# A nanobody at the surface of a response regulator

The starting design was a nanobody of 118 residues that sat against its target, a response regulator, mainly through CDR2 and CDR3. All the structures and binding effects I describe came from computation, and none was measured in an experiment.

Target sequence: MRLLIVDDEPLARHELRYLLEGFEQVEQVLEADDGASTLAIVQDEAIDGVFLDIHLTAESGLDVAKKINQLDQPPMIIFATAYDEYALKAFERNARDYIMKPFDQARVKQAVMKLHKALEQQTVSDSASEPATLQQKPTELPLESAAIPIYSDDRFQLVKPRDIMAIEVQQGSIILYLTNKVLTTQGTLKEWEEKLSNDPFLRVHRSYMIHIDHIKEIQPWFNNTYQVIMSDELKIPVSRTYLKTFKQVIGL

Starting nanobody: QVQLVEYGGGSVQAGGYLRLSCVASGSTISGYAMGWYRQAPGKERELVASIRPGGITNYADSVKGRFTISRDNAKNTVYLQMNSLKPEDTAVYYCAASRGLEGMFEYWGQGTQVTVSS

Backbone model:
């Protein structure tokens, strides 16, 4: 196997290279320190797997992974991260596997063996089931205290569902309206409906979900609809399509 | 309540540039829709540019490609970079804010004069 390490920290690259070169299945290890050189190497060399740091200086490793996956024959991607298993749930669509920093030899060995086995099948599977099949079942988050890892501003932020006032979709981006700040991440409103199915959220518009427990006031609005005023004064329209369900849930 | 103060107005020759700032106090603006309006003498106030909490921007056709709205939530400030200024850009420029994601802006600054001479 020919592998690429992508990390902007020389010490981290050296540590991972040392571990990878210890495996007979590893033929060659290449290195990159940014997204541009990563894409150049992947396009010009026969790379089988990429160990990709999420926190690169110039751009997110997630954005680099998206660009890699747009290639005709993309290499398999393993993320390197300092975050625990909960932090990686948002990445299920972009990764074959992940490894934690500081690197553990046994875990790196497992990742190399998974790559080698996948290469014998001559295909990169990006099916929705592969992360769940290769890992134990997704960890179920406790309803009242579970934190959701949100990749925003080149880092993961742990967000509790109770702190989310509303969720908006804008042109393929998700905006989370928190009690004291706003986060922007990737995804769809449908994905968020599924994530929050055990929390008191309600779809009220093609573009909006609201947290029911954060409703302060409900006002009549245009076209015999309503506007919802949240506890922090955020104002969100209820569209006609969602009006019947909204009335039933609220008791109007 | 949020209070808005505009800075950076003044006089400039046609083809010049200005950068307006709107500093907010009393609340953080990260969850607000923010906008710049202008009002020329004898005309109604018009939207120039807006920016939503998630960063989506909108511009009047008359300023597209010349003006850029941006926000710095850490400084509680919204900017309007105005390039390639024309005499018809002469107006009082107002900063505005809203917690409503759809509808009219609720909070307004006092305005700053921009004058573009030919």
């Amino acid at each position: 196997m020919r592998l690429l390490i992508v990390d902007d920290e020389p010490l981290a690259r050296h540590e991972l290279r040392y571990l990878l070169e210890g495996f007979e299945q590893v033929e060659q290890v290449l290195e990159a320190d940014d997204g541009a050189s990563t894409l150049a190497i992947v396009q010009d060399e026969a790379i089988d797997g990429v160990f990709l740091d999420i926190h690169l200086t110039a751009e997110s490793g997630l954005d680099v992974a998206k660009k890699i996956n747009q290639l005709d024959q993309p290499p398999m991607i393993i993320f390197a991260t300092a975050y625990d298993e909960y932090a990686l749930k948002a990445f299920e669509r972009n990764a074959r596997d992940y490894i934690m920093k500081p690197f553990d030899q046994a875990r790196v060995k497992q990742a190399v063996m998974k790559l080698h086995k996948a290469l014998e099948q001559q295909t990169v599977s990006d099916s929705a089931s592969e992360p769940a099949t290769l890992q134990q079942k997704p960890t179920e988050l406790p309803l009242e205290s579970a934190a959701i890892p949100i990749y925003s501003d080149d880092r993961f932020q742990l967000v509790k569902p109770r702190d989310i006032m509303a969720i908006e979709v804008q042109q393929g981006s998700i905006i989370l309206y928190l009690t004291n700040k706003v986060l922007t991440t990737q995804g769809t409103l449908k994905e968020w409906e599924e994530k929050l199915s055990n929390d008191p959220f309600l779809r009220v518009h093609r573009s909006y979900m609201i947290h029911i427990d954060h409703i302060k006031e409900i006002q009549p609005w245009f076209n015999n609809t309503y506007q919802v005023i949240m506890s922090d004064e955020l104002k969100i329209p209820v569209s006609r399509t969602y009006l019947k369900t909204f009335k039933q849930v609220i008791g109007l | 309540q949020v209070q808005l103060v505009e800075y950076g107005g003044g006089s400039v020759q046609a083809g010049g540039y200005l950068r307006l700032s709107c500093v907010a106090s009393g609340s953080t603006i990260s969850g607000y829709a923010m906008g710049w309006y202008r009002q020329a003498p004898g005309k109604e106030r018009e939207l120039v540019a807006s920016i939503r909490p998630g960063g989506i921007t909108n511009y009047a056709d008359s300023v597209k490609g010349r003006f850029t709205i941006s926000r710095d939530n850490a400084k509680n400030t919204v900017y309007l970079q105005m390039n390639s200024l024309k005499p018809e850009d002469t107006a009082v420029y107002y900063c505005a804010a809203s917690r409503g994601l759809e509808g009219m802006f609720e909070y307004w600054g006092q305005g700053t004069q921009v004058t573009v001479s030919s």

Numbering runs sequentially along each chain and follows no antibody scheme.

In CDR2, Arg52 formed a salt bridge with the target's Glu168 and a hydrogen bond to its Tyr208. Pro53 rested on target Tyr177, and Ile56 on target Gln170 and Gln171.

In CDR3, Arg99 paired with target Asp232, while Leu101 lay against target Tyr177, Tyr208 and Leu234. Both made main-chain hydrogen bonds with target Lys235. The nanobody's Glu102 hydrogen-bonded to Tyr208, and its Glu106 formed a salt bridge with Lys235.

## Around CDR2 and Glu168

For binding to the target, G31S+R52L was predicted to be detrimental, so the starting design remained the current lead. The mutant could not be placed with confidence. Gly31 had only grazed target Val182, whereas leucine at 52 could supply neither arginine's salt bridge nor its hydrogen bond. I suspect that loss, although the replacements were not separated.

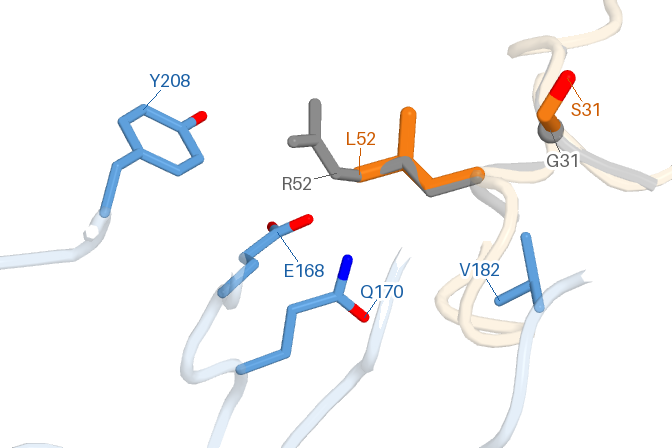
G31S+R52L overlaid near target Glu168, Val182 and Tyr208, with old side chains gray, new ones orange and target residues blue. The close-ups each come from a single predicted structure, whose polar contacts are dashed; only those that persist from model to model count as bonds in the text.

Against the current lead, P53V came out stronger in the prediction, and it was kept. Valine stayed on target Tyr177, while the nanobody's Leu101 gained contact with target Ile236 and its Glu102 a hydrogen bond to target His205. Releasing proline's backbone constraint may have let the loops settle better.

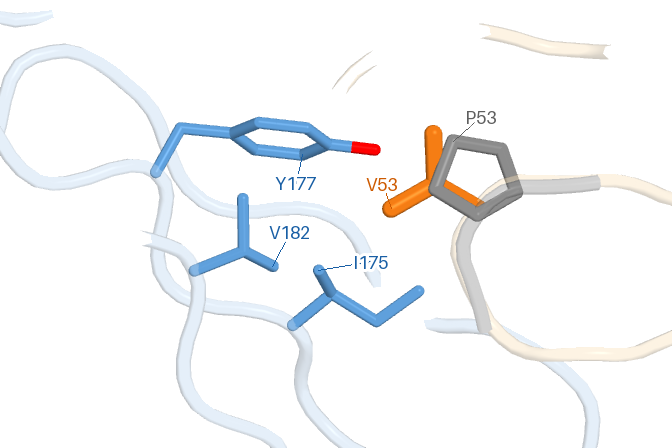
P53V overlaid beside target Ile175, Tyr177 and Val182.

When R52Q+L101W was introduced, predicted binding was greatly weakened, and no reliable pose emerged. Glutamine lacked the charge to pair with target Glu168. Tryptophan may also have been too large for leucine's place among target Tyr177, Tyr208, Leu234 and Ile236. Either could have been responsible.

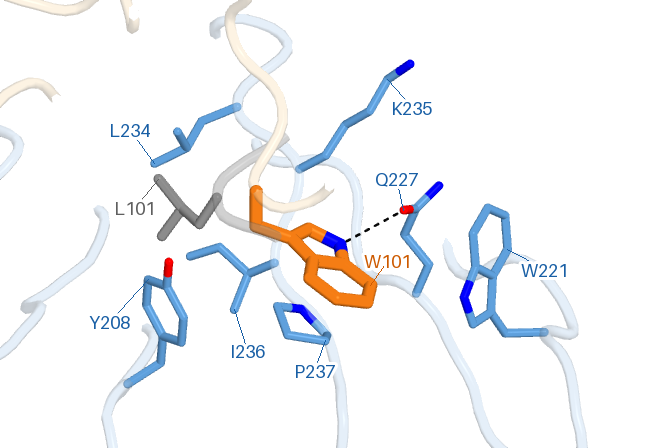
L101W with target Tyr208, Trp221, Leu234 and Ile236.

## Along Lys235 and Gln170

The way I see it, S30E+G100D was a predicted gain for binding, and it became the current lead. Glu30 leaned on target Val182, which serine had hardly reached. Asp100 hydrogen-bonded to target Gln227 and lay along target Lys235, whose positive charge plausibly suited an acid. Meanwhile Glu102 lost its bond to target His205, and Glu106 its packing against Lys235. I cannot divide the credit between the replacements.

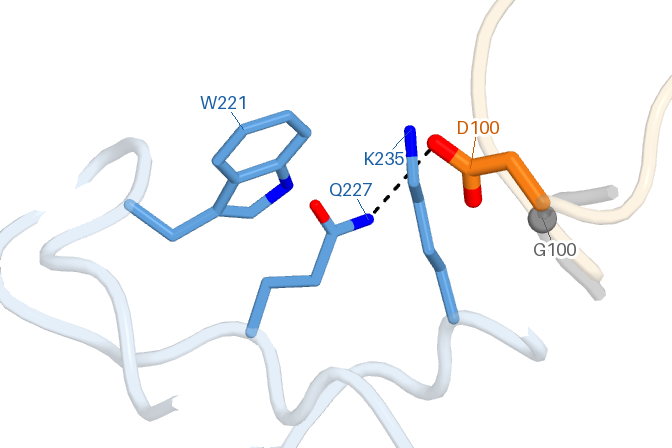
G100D beside target Trp221, Gln227 and Lys235.

For modelled binding, I56T+R99Q was severely detrimental, leaving the placement uncertain. Threonine offered less nonpolar surface than isoleucine to target Gln170 and Gln171. Glutamine could not reproduce Arg99's salt bridge with target Asp232, which seemed to me the costlier change.

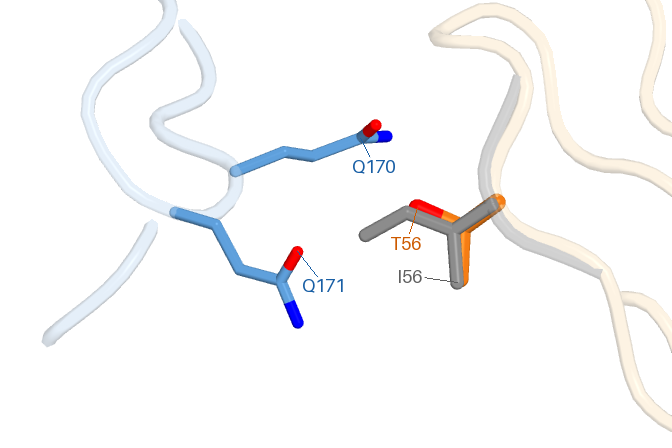
I56T overlaid next to target Gln170 and Gln171.

Compared with the current lead, I56P was predicted to be weaker and was dropped. Proline touched the same target glutamines as isoleucine, so the contacts did not explain the result. Its ring may have strained CDR2.

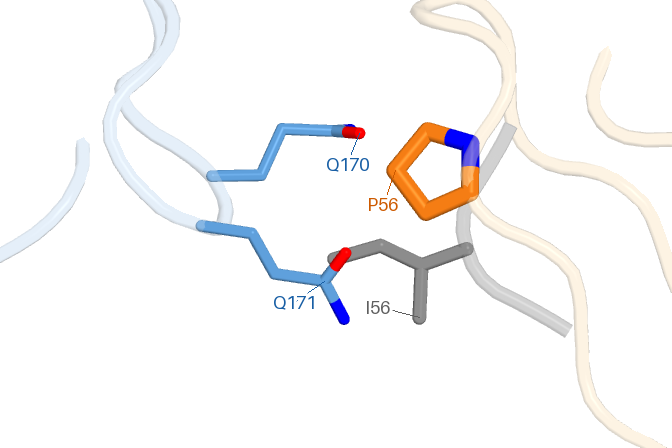
I56P against target Gln170 and Gln171.

With G54F+R99L introduced, computed binding fell sharply, and the nanobody found no convincing position. Gly54 had just brushed target Gln170 and Ile175, perhaps leaving little room for a ring. Leucine at 99 might have preserved arginine's contact with target Leu234, but could not pair with Asp232.

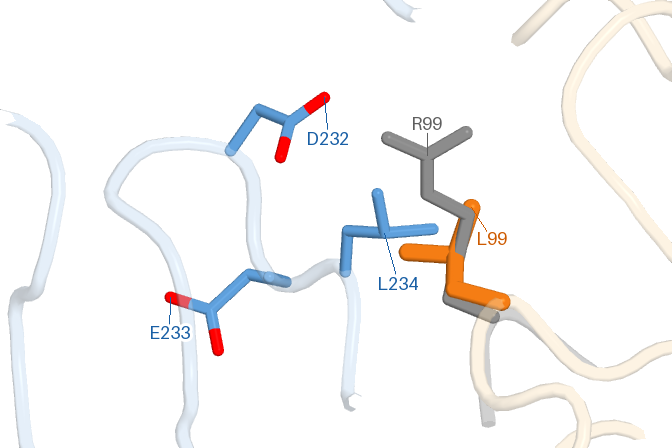
R99L overlaid near target Asp232, Glu233 and Leu234.

## The surface around Tyr208

I read L101Y+E102R as a heavy predicted loss, again without a trustworthy pose. Tyrosine brought bulk and a hydroxyl where leucine had nestled against target Tyr208, Leu234 and Ile236. Arginine reversed the charge of Glu102, which had hydrogen-bonded to Tyr208 and touched target Pro237. Their separate costs were unknown.

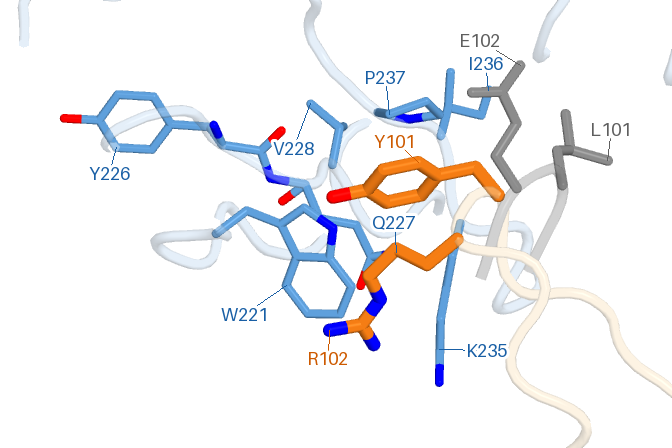
L101Y+E102R overlaid among target Trp221, Lys235, Ile236 and Pro237.

For binding to the target, A33I+E102Q was computed to be beneficial, and both replacements were carried forward. Neither residue at 33 held a steady target contact. Gln102 stayed against target Pro237 but let go of Tyr208, and the pose shifted, with Leu101's backbone now hydrogen-bonding to that tyrosine. An acid at 102 was apparently dispensable, though either replacement could have driven the gain.

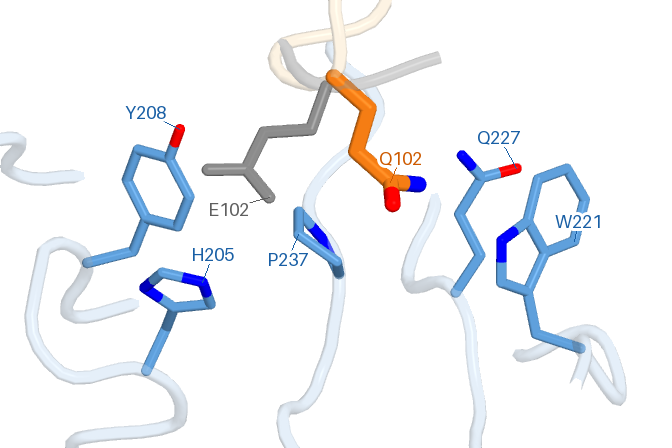
E102Q near target His205, Tyr208 and Pro237.

Next to this new lead, I56F+L101S was far weaker in the model, with no dependable placement. Phenylalanine put a rigid ring where isoleucine had met target Gln170 and Gln171. Serine, small and polar, probably left Leu101's hydrophobic patch uncovered.

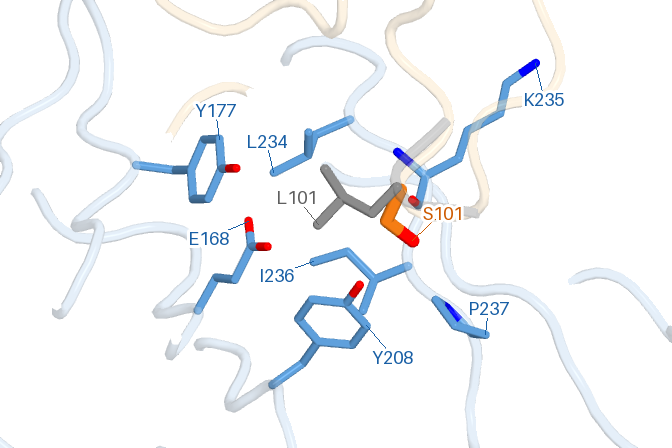
L101S overlaid among target Tyr177, Tyr208, Leu234 and Ile236.

## From Ile175 to Asp232

When G54F was introduced alone, predicted binding was drastically weakened and the pose became uncertain. Since glycine had made only glancing contact with target Gln170 and Ile175, I inferred crowding, or a loop shape that needed glycine's flexibility.

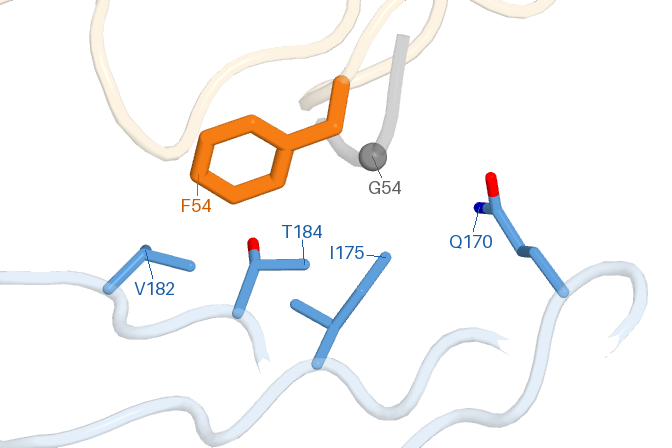
G54F beside target Gln170, Ile175, Val182 and Thr184.

As I see it, R99Y+L101H was a large loss for predicted binding, and it yielded no credible pose. Tyrosine gave up the charge facing target Asp232, while histidine put a polar ring against target Leu234 and Ile236. Both residues that bonded to the target's Lys235 backbone had changed at once.

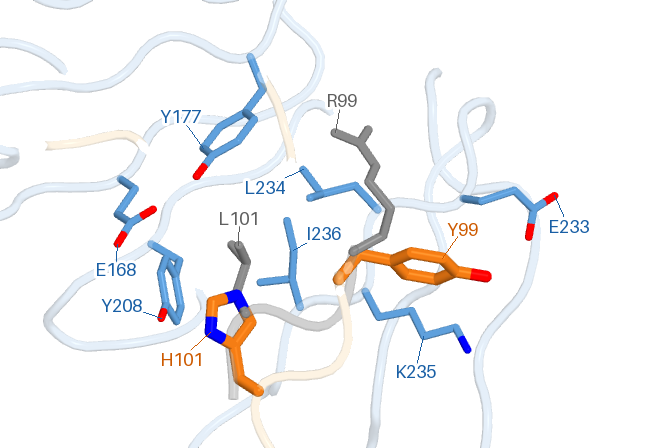
R99Y+L101H overlaid near target Tyr208, Glu233, Leu234 and Lys235.

For computed binding, G31R+G54F was strongly detrimental, and the model could not settle on a placement. Gly31 had only skimmed target Tyr177 and Val182. Because G54F had already done comparable harm alone, this mutant said little about arginine at 31.

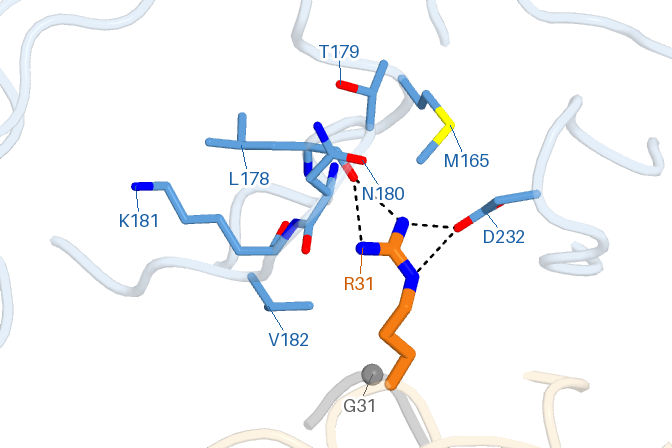
G31R near target Lys181, Val182 and Asp232.

## The base of CDR3 and the patch at Asp72

Set against the current lead, S98T was predicted to be stronger, and it was adopted. Neither serine nor threonine touched the target consistently, so contacts offered no explanation. The branched side chain may have steadied CDR3 just ahead of Arg99.

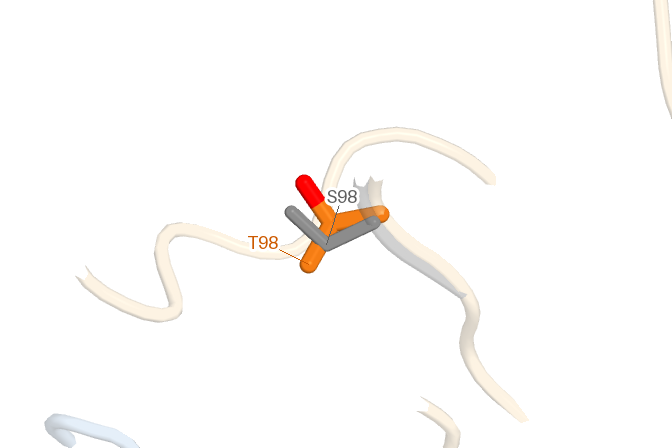
S98T overlaid, with no target residue close enough to be drawn.

When R99L was introduced on its own, modelled binding was greatly weakened, with no reliable pose. Arginine had formed a salt bridge with target Asp232, hydrogen-bonded to its backbone and lain along Leu234. Leucine offered only nonpolar bulk. Like the glutamine and tyrosine tried earlier in pairs, it lacked the positive charge that this site seemed to need.

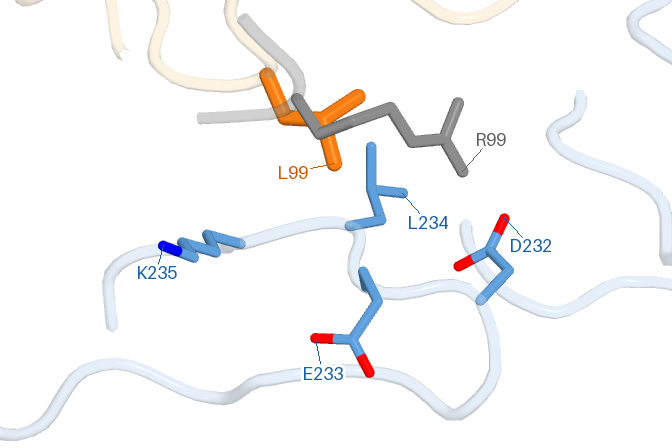
R99L overlaid beside target Asp232, Leu234 and Lys235.

To my eye, I33R+R52Y was a predicted loss for binding, and the current lead stood. Arg52 had by then been forming salt bridges with target Asp72 and Glu168 and a hydrogen bond with Gln73. Tyrosine kept only the contact with target Gln170. Arg33 found no steady partner, where isoleucine had grazed Asp72.

The pose shifted, and Gln102 traded target Gln43 for a hydrogen bond to Tyr208. Asn58 lost its bond to target Asp72, and Leu101 its backbone bond to Tyr208. The missing charge at 52 was a plausible cause, though it was never isolated.

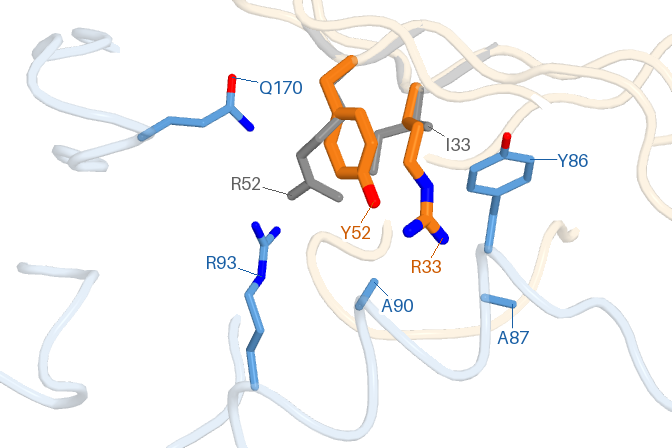
I33R+R52Y overlaid, with target Tyr86, Arg93 and Gln170.

## What this target wants

The best design combined S30E+A33I+P53V+S98T+G100D+E102Q. It was predicted to bind far better than the starting design, with moderate confidence in its interface.

Final nanobody: QVQLVEYGGGSVQAGGYLRLSCVASGSTIEGYIMGWYRQAPGKERELVASIRVGGITNYADSVKGRFTISRDNAKNTVYLQMNSLKPEDTAVYYCAATRDLQGMFEYWGQGTQVTVSS

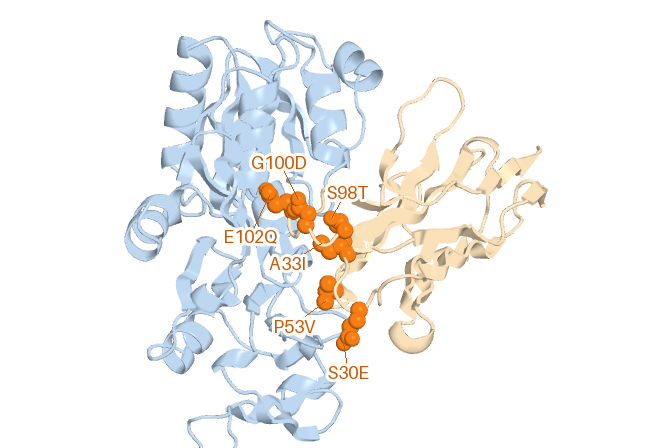
The final complex, with the target pale blue, the nanobody pale orange and the side chains that differ from the start as orange spheres.

The predictions favored a CDR3 held by main-chain hydrogen bonds to target Lys235, with arginine at 99 facing Asp232 and leucine at 101 covering Tyr177, Tyr208, Leu234 and Ile236. Acids at 100 and 106 sat well beside Lys235, and neutral glutamine served at 102. Threonine was preferred at 98, without touching the target.

In CDR2, they favored arginine at 52 for target Asp72 and Glu168, valine at 53 against Tyr177, glycine at 54, and isoleucine at 56 against Gln170 and Gln171. In CDR1, Glu30 reached target Val182, though both it and Ile33 arrived as halves of pairs.

They argued against phenylalanine at 54, proline at 56 and leucine at 99, each tested alone. Removing the charge at 52, or putting an aromatic or small polar residue at 101, also lowered predicted binding every time, but that evidence came only from paired replacements.